# Editing a helical minibinder against a bacterial endonuclease

The target is an endonuclease, or possibly one domain of it, from the bacterial candidate phyla. Its binding site spans strand residues, a loop and neighbouring helices, and mixes aromatic side chains with many basic ones. The binder has 94 residues in three helices. All structures and outcomes here come from computational prediction and may not reflect real binding.

Target sequence: MYYVYILRSGSNNKYYIGYTSDLNQRIKSHNSGRNKSTKVGIPWKVVHNEQFEDKKSAWLREKQIKDYKGGEAFKKLINGGVA

Starting binder: HEEEEEEREKVEEFLEDLISFQEDVIEFLQDVRRNGENDEELREFIREIRREYDRNRRRYREFRRRYDLPELFDELEEYLEESAELFDEYFNNQ

A model of the two together, with the target as the first chain:
């Protein structure tokens, strides 16, 4: 199983979009301070995730979400898909 | 005045995006290695990822010369080097 996830920083309100095969381990890693690019944003909270059986599909989905550039499609995902 | 601060923020966001991309490359290729995957569609998919990696490596070199953001550059360099090793391992062992 593969996951595409979105984190929101509690300290600077930035978002992080990522891909992983182990969501719990990946979130713990970001919050441990081992990733310099996300260290300043600790604590990170998951605000959205999607599960895939195929790694290529997950990769393409993450790229699609990054291409939203924080626009309306992105906001819809992090607000729980409110229509 | 305000443009200089906005340019710096854009550079930092760009470097963070590159770092995120390189983390994704590492995760993807490590999973491929763990599963022993080697089919033609996957191989072509990885070639496209490598093309983007090559472009990102060139952009990294340009930005490192112009900006003083050592923590982001050090992390990005680590990931670029690890990605290169994983690409070499995948293509040279196949």
């Amino acid at each position: 199983m593969y996951y595409v996830y979105i984190l929101r920083s509690g300290s600077n309100n930035k978002y992080y979009i990522g891909y992983t095969s182990d969501l719990n381990q990946r979130i713990k890693s970001h919050n441990s301070g081992r990733n310099k690019s996300t260290k300043v944003g600790i604590p990170w909270k998951v605000v959205h995730n999607e599960q895939f059986e195929d790694k290529k599909s997950a990769w393409l989905r993450e790229k699609q979400i990054k291409d939203y550039k924080g626009g309306e499609a992105f906001k819809k995902l992090i607000n729980g898909g409110v229509a | 005045h305000e443009e200089e601060e906005e340019e710096r923020e854009k550079v930092e966001e760009f470097l963070e995006d590159l770092i995120s991309f390189q983390e994704d490359v590492i995760e993807f290729l490590q999973d491929v290695r763990r599963n022993g995957e080697n089919d033609e569609e996957l191989r072509e998919f990885i070639r496209e990822i490598r093309r983007e990696y090559d472009r990102n490596r060139r952009r990294y070199r340009e930005f490192r010369r112009r900006y003083d953001l050592p923590e982001l550059f050090d992390e990005l360099e680590e990931y670029l080097e690890e990605s290169a090793e994983l690409f070499d391992e995948y293509f040279n062992n196949q």

Edits are always to the binder, and each trial is compared with the parent, the best design so far.

## Trial 1

With leucine in place of both Glu37 and Glu75, the predicted change in binding is a large decrease. The variant cannot be placed reliably on the target. Leucine can reproduce neither Glu37's salt bridge to target Lys55 nor Glu75's hydrogen bonds to the backbone of target Lys36 and Ser37, so either loss could matter.

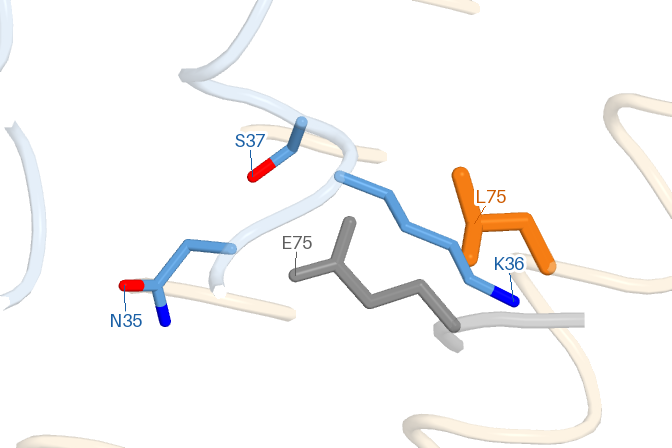
Leucine in place of Glu75, overlaid on the parent's pose near target Asn35, Lys36 and Ser37, with the old side chain gray, the new one orange and target residues blue. Here and below, any dashes link polar atoms that lie close in one sampled model; the text counts only contacts that most of the models share.

## Trial 2

Swapped into the parent, aspartate in place of Glu16, alanine in place of Ser20, asparagine in place of Asp24 and histidine in place of Glu75 impair predicted binding. Asn24 hydrogen-bonds to target Glu62, relieving a like-charge pairing, but gives up the salt bridge to target Lys66. Ala20 and His75 also shed hydrogen bonds, and these losses may outweigh the relief.

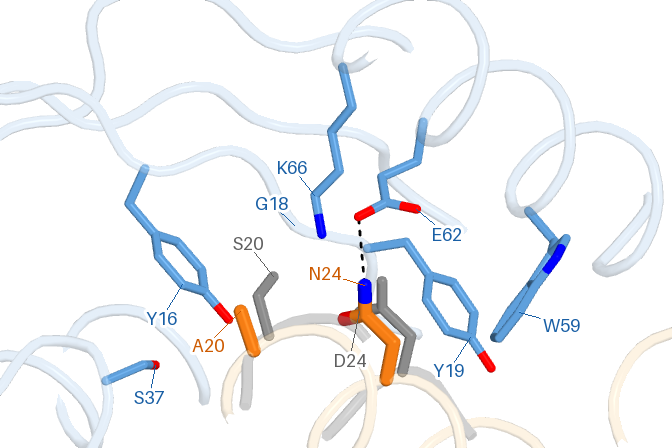
Asparagine in place of Asp24 and alanine in place of Ser20, with target Tyr16, Tyr19, Trp59, Glu62 and Lys66.

## Trial 3

A variant with tyrosine in place of Phe28, glutamine in place of both Glu37 and Asp74, and phenylalanine in place of Tyr79 is predicted to bind far more loosely. Its position on the target is uncertain. The edits add a hydroxyl to a ring nestled among target Tyr19, Lys55, Lys56 and Trp59, and remove the charge facing target Lys55 and the hydroxyl bonded to target Asn35.

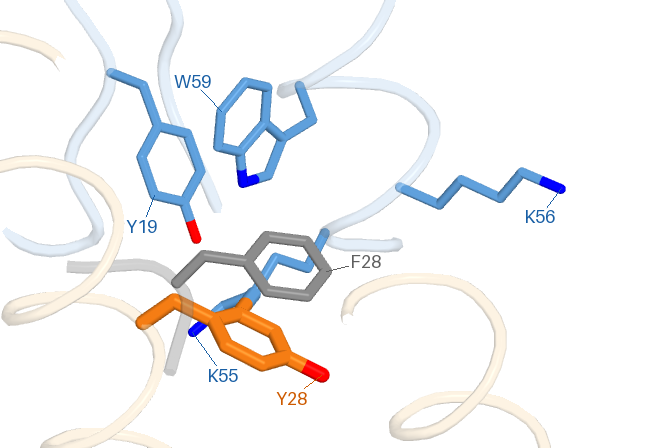
Tyrosine in place of Phe28, with target Tyr19, Lys55, Lys56 and Trp59.

## Trial 4

With serine in place of Asp24, tyrosine in place of Phe45 and phenylalanine in place of Glu52, binding is expected to be much poorer. No dependable complex emerges. Serine cannot form Asp24's salt bridge, and a hydroxyl may fit badly where Phe45 lies against target Lys56, Trp59 and Leu60.

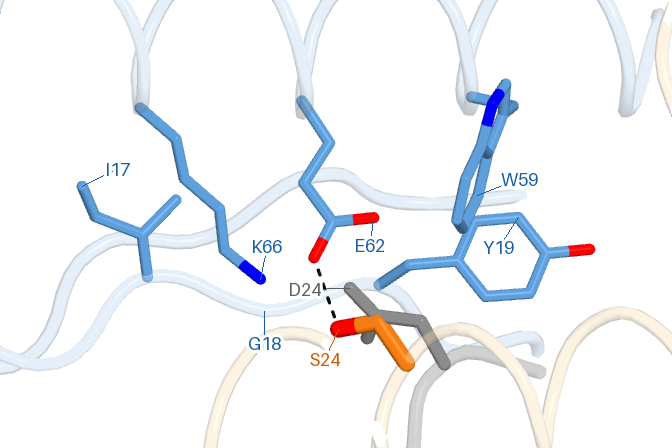
Serine in place of Asp24, with target Tyr19, Trp59, Glu62 and Lys66.

## Trial 5

Isoleucine in place of Glu16, methionine in place of Glu23, serine in place of Val32 and aspartate in place of Glu52 together are predicted to favor complex formation. Ile16 rests against target Ser37, which glutamate only grazed, and Ser32 hydrogen-bonds to target Lys55. Met23 trades hydrogen bonds and a salt bridge for packing along target Arg26, suggesting that this spot accepts a flexible nonpolar chain. All four edits are carried forward.

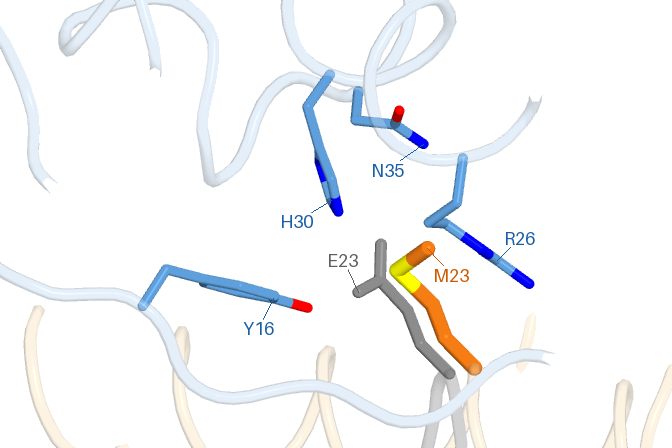
Methionine in place of Glu23, with target Tyr16, Arg26, His30 and Asn35.

## Trial 6

The modelled effect of alanine in place of Val25 and isoleucine in place of Arg33 is to improve binding. Position 25 still only brushes target Trp59, and position 33 makes no lasting contact. The benefit may be indirect, since binder Asp24 gains a salt bridge to target Arg26 and binder Glu27 regains a hydrogen bond to target Thr20. Both edits are kept.

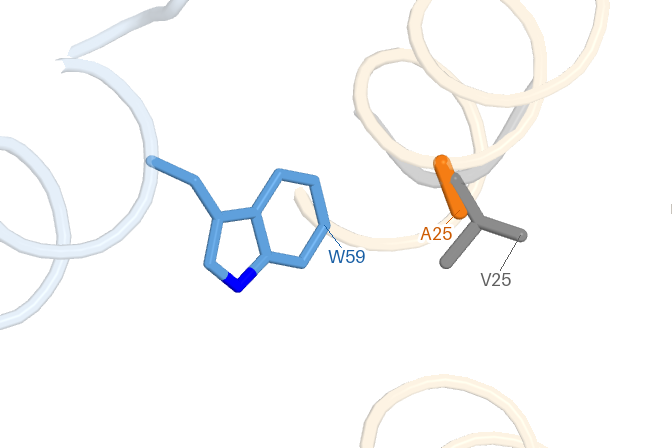
Alanine in place of Val25, with target Trp59.

## Trial 7

For tyrosine in place of Asp31, leucine in place of Ile49 and isoleucine in place of Glu75, the computed result is a steep drop in binding. The binder finds no convincing placement. Asp31 had engaged target Tyr2 and Lys55, and Glu75 the target's loop backbone, so losing these carboxylates is a plausible cause. Reshaping position 49 against target Trp59 may also contribute.

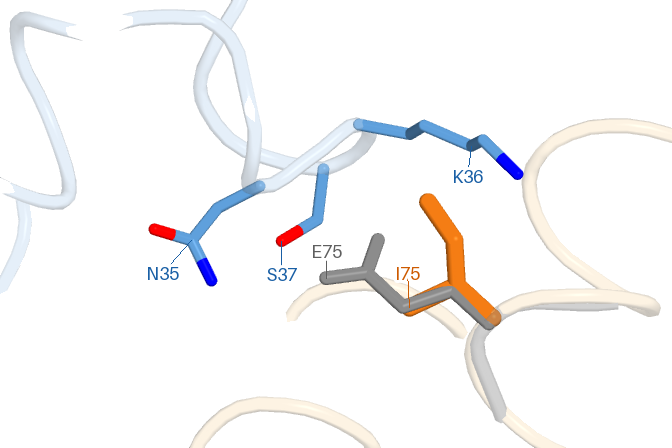
Isoleucine in place of Glu75, overlaid on the parent's pose near target Asn35, Lys36 and Ser37.

## Trial 8

Introducing methionine in place of Ile19, serine in place of Phe21, phenylalanine in place of Ala25 and tyrosine in place of Phe28 weakens predicted binding. Met19 and Tyr28 keep their predecessors' partners. Ser21 largely lets go of target Trp59, while Phe25 now leans on it. Binder Asp24, Leu42 and Leu72 each lose a contact, hinting that the rearranged rings disturb the wider fit.

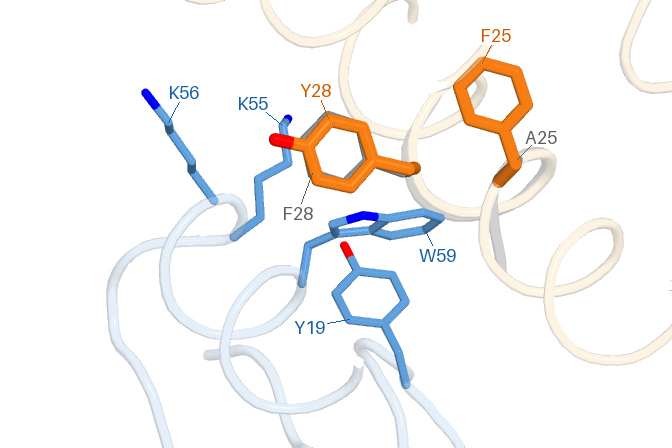
Tyrosine in place of Phe28 and phenylalanine in place of Ala25, with target Tyr19, Lys55, Lys56 and Trp59.

## Trial 9

A design with glutamate in place of both Asp24 and Asp31, alanine in place of Glu27 and serine in place of Glu41 is expected to be a much looser binder. Ala27 abandons a network with target Tyr19, Thr20, Ser21 and Arg26, perhaps the costliest change. Glu24 switches its salt bridge from target Arg26 to Lys66, and Ser41 holds target Lys56 by only a hydrogen bond. Glu31 preserves the aspartate's contacts.

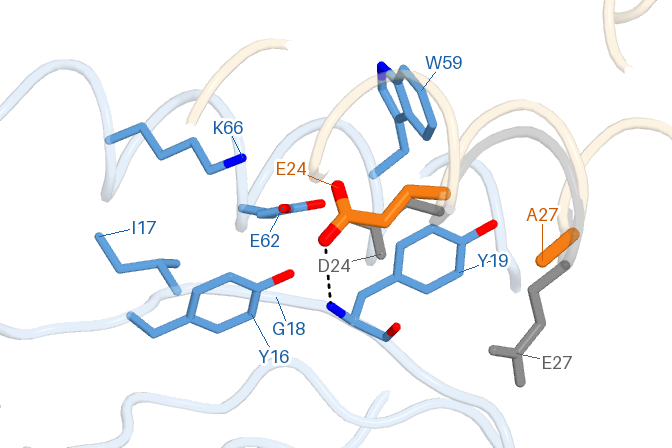
Glutamate in place of Asp24 and alanine in place of Glu27, with target Tyr19, Trp59, Glu62 and Lys66.

## Trial 10

If methionine goes in place of Asp24 and valine in place of Asp31, binding is predicted to be far poorer. Both new side chains touch the target, but the salt bridges to target Arg26 and Lys55 and the hydrogen bond to target Tyr2 vanish. Nonpolar contact apparently cannot replace both acids on this basic surface.

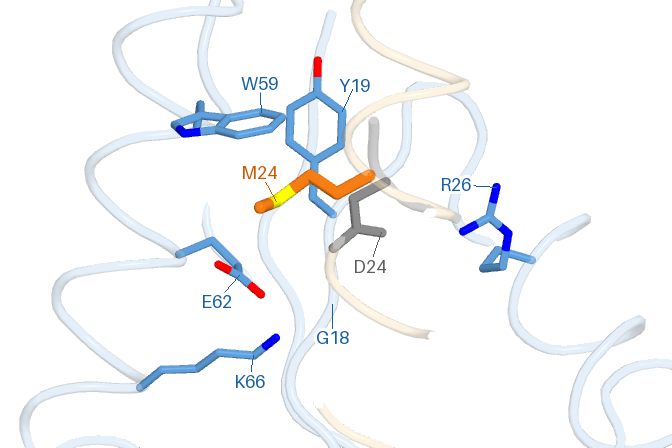
Methionine in place of Asp24, with target Tyr19, Arg26, Trp59 and Glu62.

## Trial 11

Aspartate in place of Ser20, glutamine in place of Phe28, isoleucine in place of Leu72 and methionine in place of Tyr79 strongly disfavor the modelled complex. No trustworthy binding geometry results. Glutamine removes the central ring next to target Tyr19 and Trp59, and aspartate may not reproduce Ser20's hydrogen bonds to target Tyr16 and Lys66.

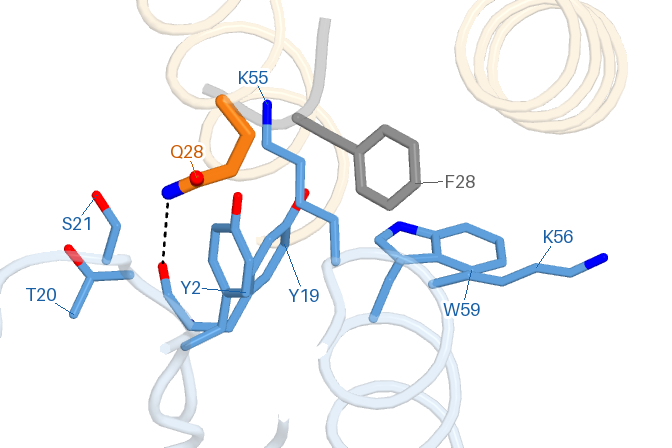
Glutamine in place of Phe28, with target Tyr19, Lys55, Lys56 and Trp59.

## Trial 12

Serine in place of Phe14, valine in place of Ile26, phenylalanine in place of Tyr79 and arginine in place of Asn92 improve expected binding. Phe79 loses the hydrogen bond to target Asn35, but binder Glu75 gains bonds to that residue and target Ser37, which may compensate. The other edited positions have no stable target contact. This variant becomes the parent.

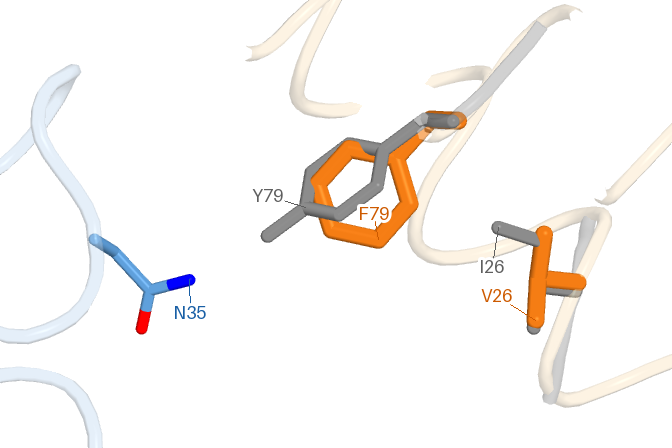
Phenylalanine in place of Tyr79 and valine in place of Ile26, with target Asn35.

## Trial 13

With glycine in place of Phe45 and asparagine in place of Leu72, the predicted change is a sharp decrease in binding. The docking arrangement becomes unreliable. Glycine removes the ring covering target Lys56, Trp59 and Leu60 and may destabilize the binder's second helix, while asparagine makes the contact with target Ser37 polar.

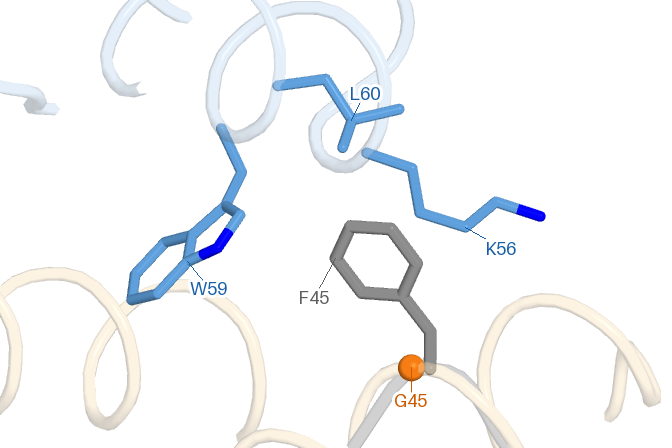
Glycine in place of Phe45, overlaid on the parent's pose near target Lys56, Trp59 and Leu60.

## Trial 14

Swapped into the parent, serine in place of both Asp24 and Glu75 impairs computed binding. Ser24 keeps its packing and hydrogen-bonds to target Glu62. Ser75 still touches target Lys36 but loses all of the glutamate's hydrogen bonds to that loop, probably because it is too short. This may account for the decline.

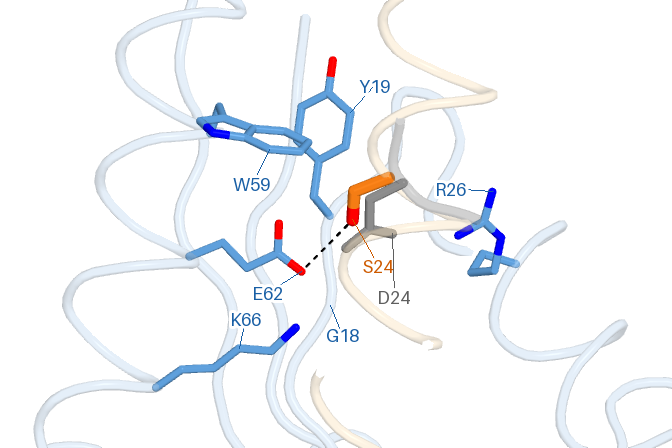
Serine in place of Asp24, with target Tyr19, Arg26, Trp59 and Glu62.

## Trial 15

The variant with serine in place of His1, arginine in place of Glu6 and leucine in place of Phe63 is predicted to bind more tightly than the parent. None of these positions engages the target. Binder Met23 recovers contact with target His30, but the contacts otherwise leave the gain unexplained. The edits are carried forward.

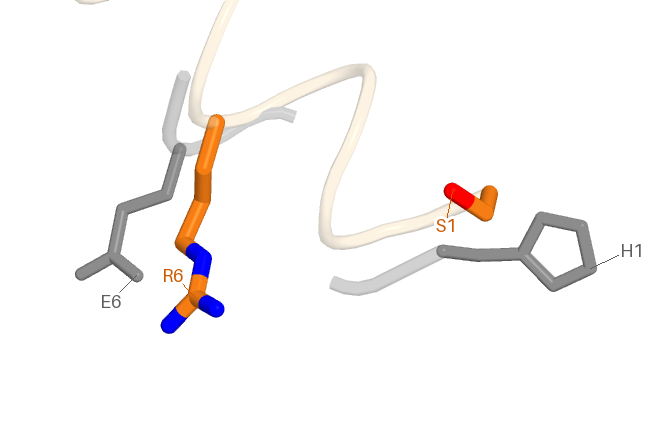
Serine in place of His1 and arginine in place of Glu6, with no target residue near enough to draw.

## Trial 16

With asparagine in place of Phe21, tyrosine in place of Glu27, glutamate in place of Phe28 and threonine in place of Phe79, binding is expected to be much worse. The prediction yields no credible pose. Two rings that contact target Trp59 disappear along with the carboxylate bonded to target Thr20, Ser21 and Arg26, so several causes are possible.

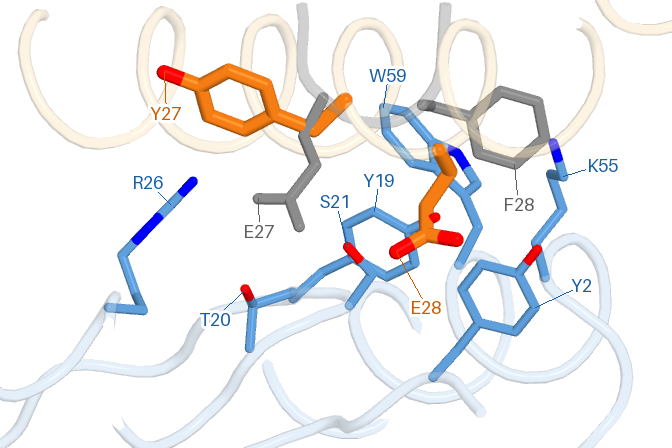
Glutamate in place of Phe28 and tyrosine in place of Glu27, overlaid on the parent's pose near target Tyr19, Thr20, Ser21, Arg26 and Trp59.

## Trial 17

Asparagine in place of Asp24, glutamine in place of Glu27 and tyrosine in place of Ile49 are predicted to disfavor complex formation heavily. The binder's location is poorly defined. The amides preserve size but remove both charges paired with target Arg26, and tyrosine may crowd target Trp59.

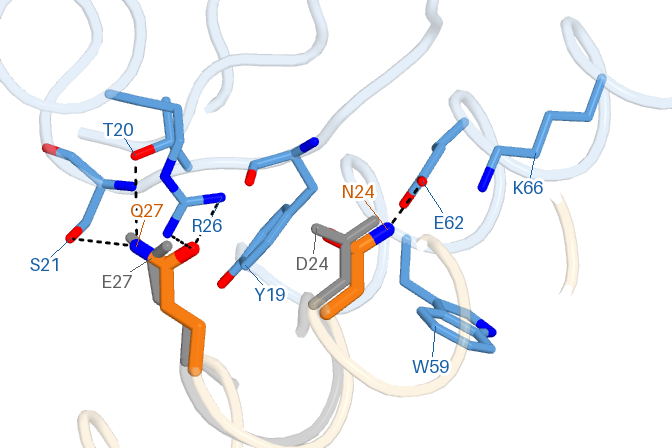
Asparagine in place of Asp24 and glutamine in place of Glu27, with target Thr20, Ser21, Arg26 and Trp59.

## What the target wants

The best design combines the edits of trials 5, 6, 12 and 15. Its interface is modelled with confidence, and it is predicted to bind far better than the starting design.

Final binder: SEEEEREREKVEESLIDLISFQMDAVEFLQDSIRNGENDEELREFIREIRRDYDRNRRRYRELRRRYDLPELFDELEEFLEESAELFDEYFRNQ

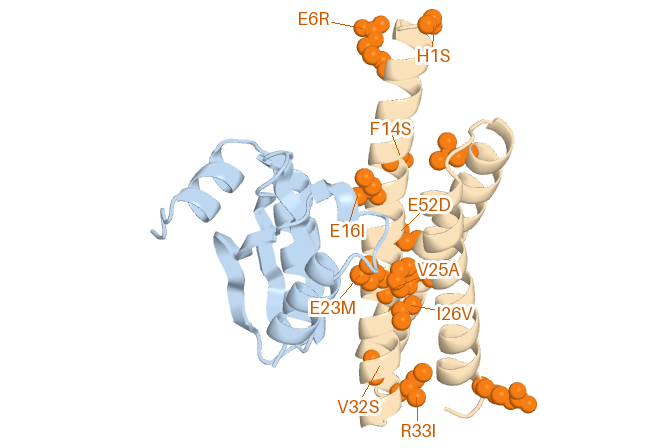
The final complex, with the target pale blue, the binder pale orange and side chains that differ from the start as orange spheres.

Because edits always came in groups, individual preferences remain inferences. The predictions favor a nonpolar core, with binder Phe21, Phe28, Phe45 and Ile49 gathered around target Trp59.

They also favor acids around that core. Binder Asp24 and Glu27 pair with target Arg26, and Glu27 further bonds to target Thr20 and Ser21. Binder Asp31 and Glu37 meet target Lys55, Glu41 meets target Lys56, and Glu71 meets target Lys39. Binder Glu75 supplies a long carboxylate for the target loop from Asn35 to Ser37.

Small hydroxyls suit binder positions 20 and 32, and nonpolar chains suit 16, 19, 23 and 72. The hydroxyl at binder position 79 appears dispensable.

The predictions argue against shrinking the core rings or making them polar, and against stripping the acids at binder positions 24, 27, 31, 37 and 75. Every variant that replaces Asp24 is predicted to fare worse, even though that residue sits near the like charge of target Glu62.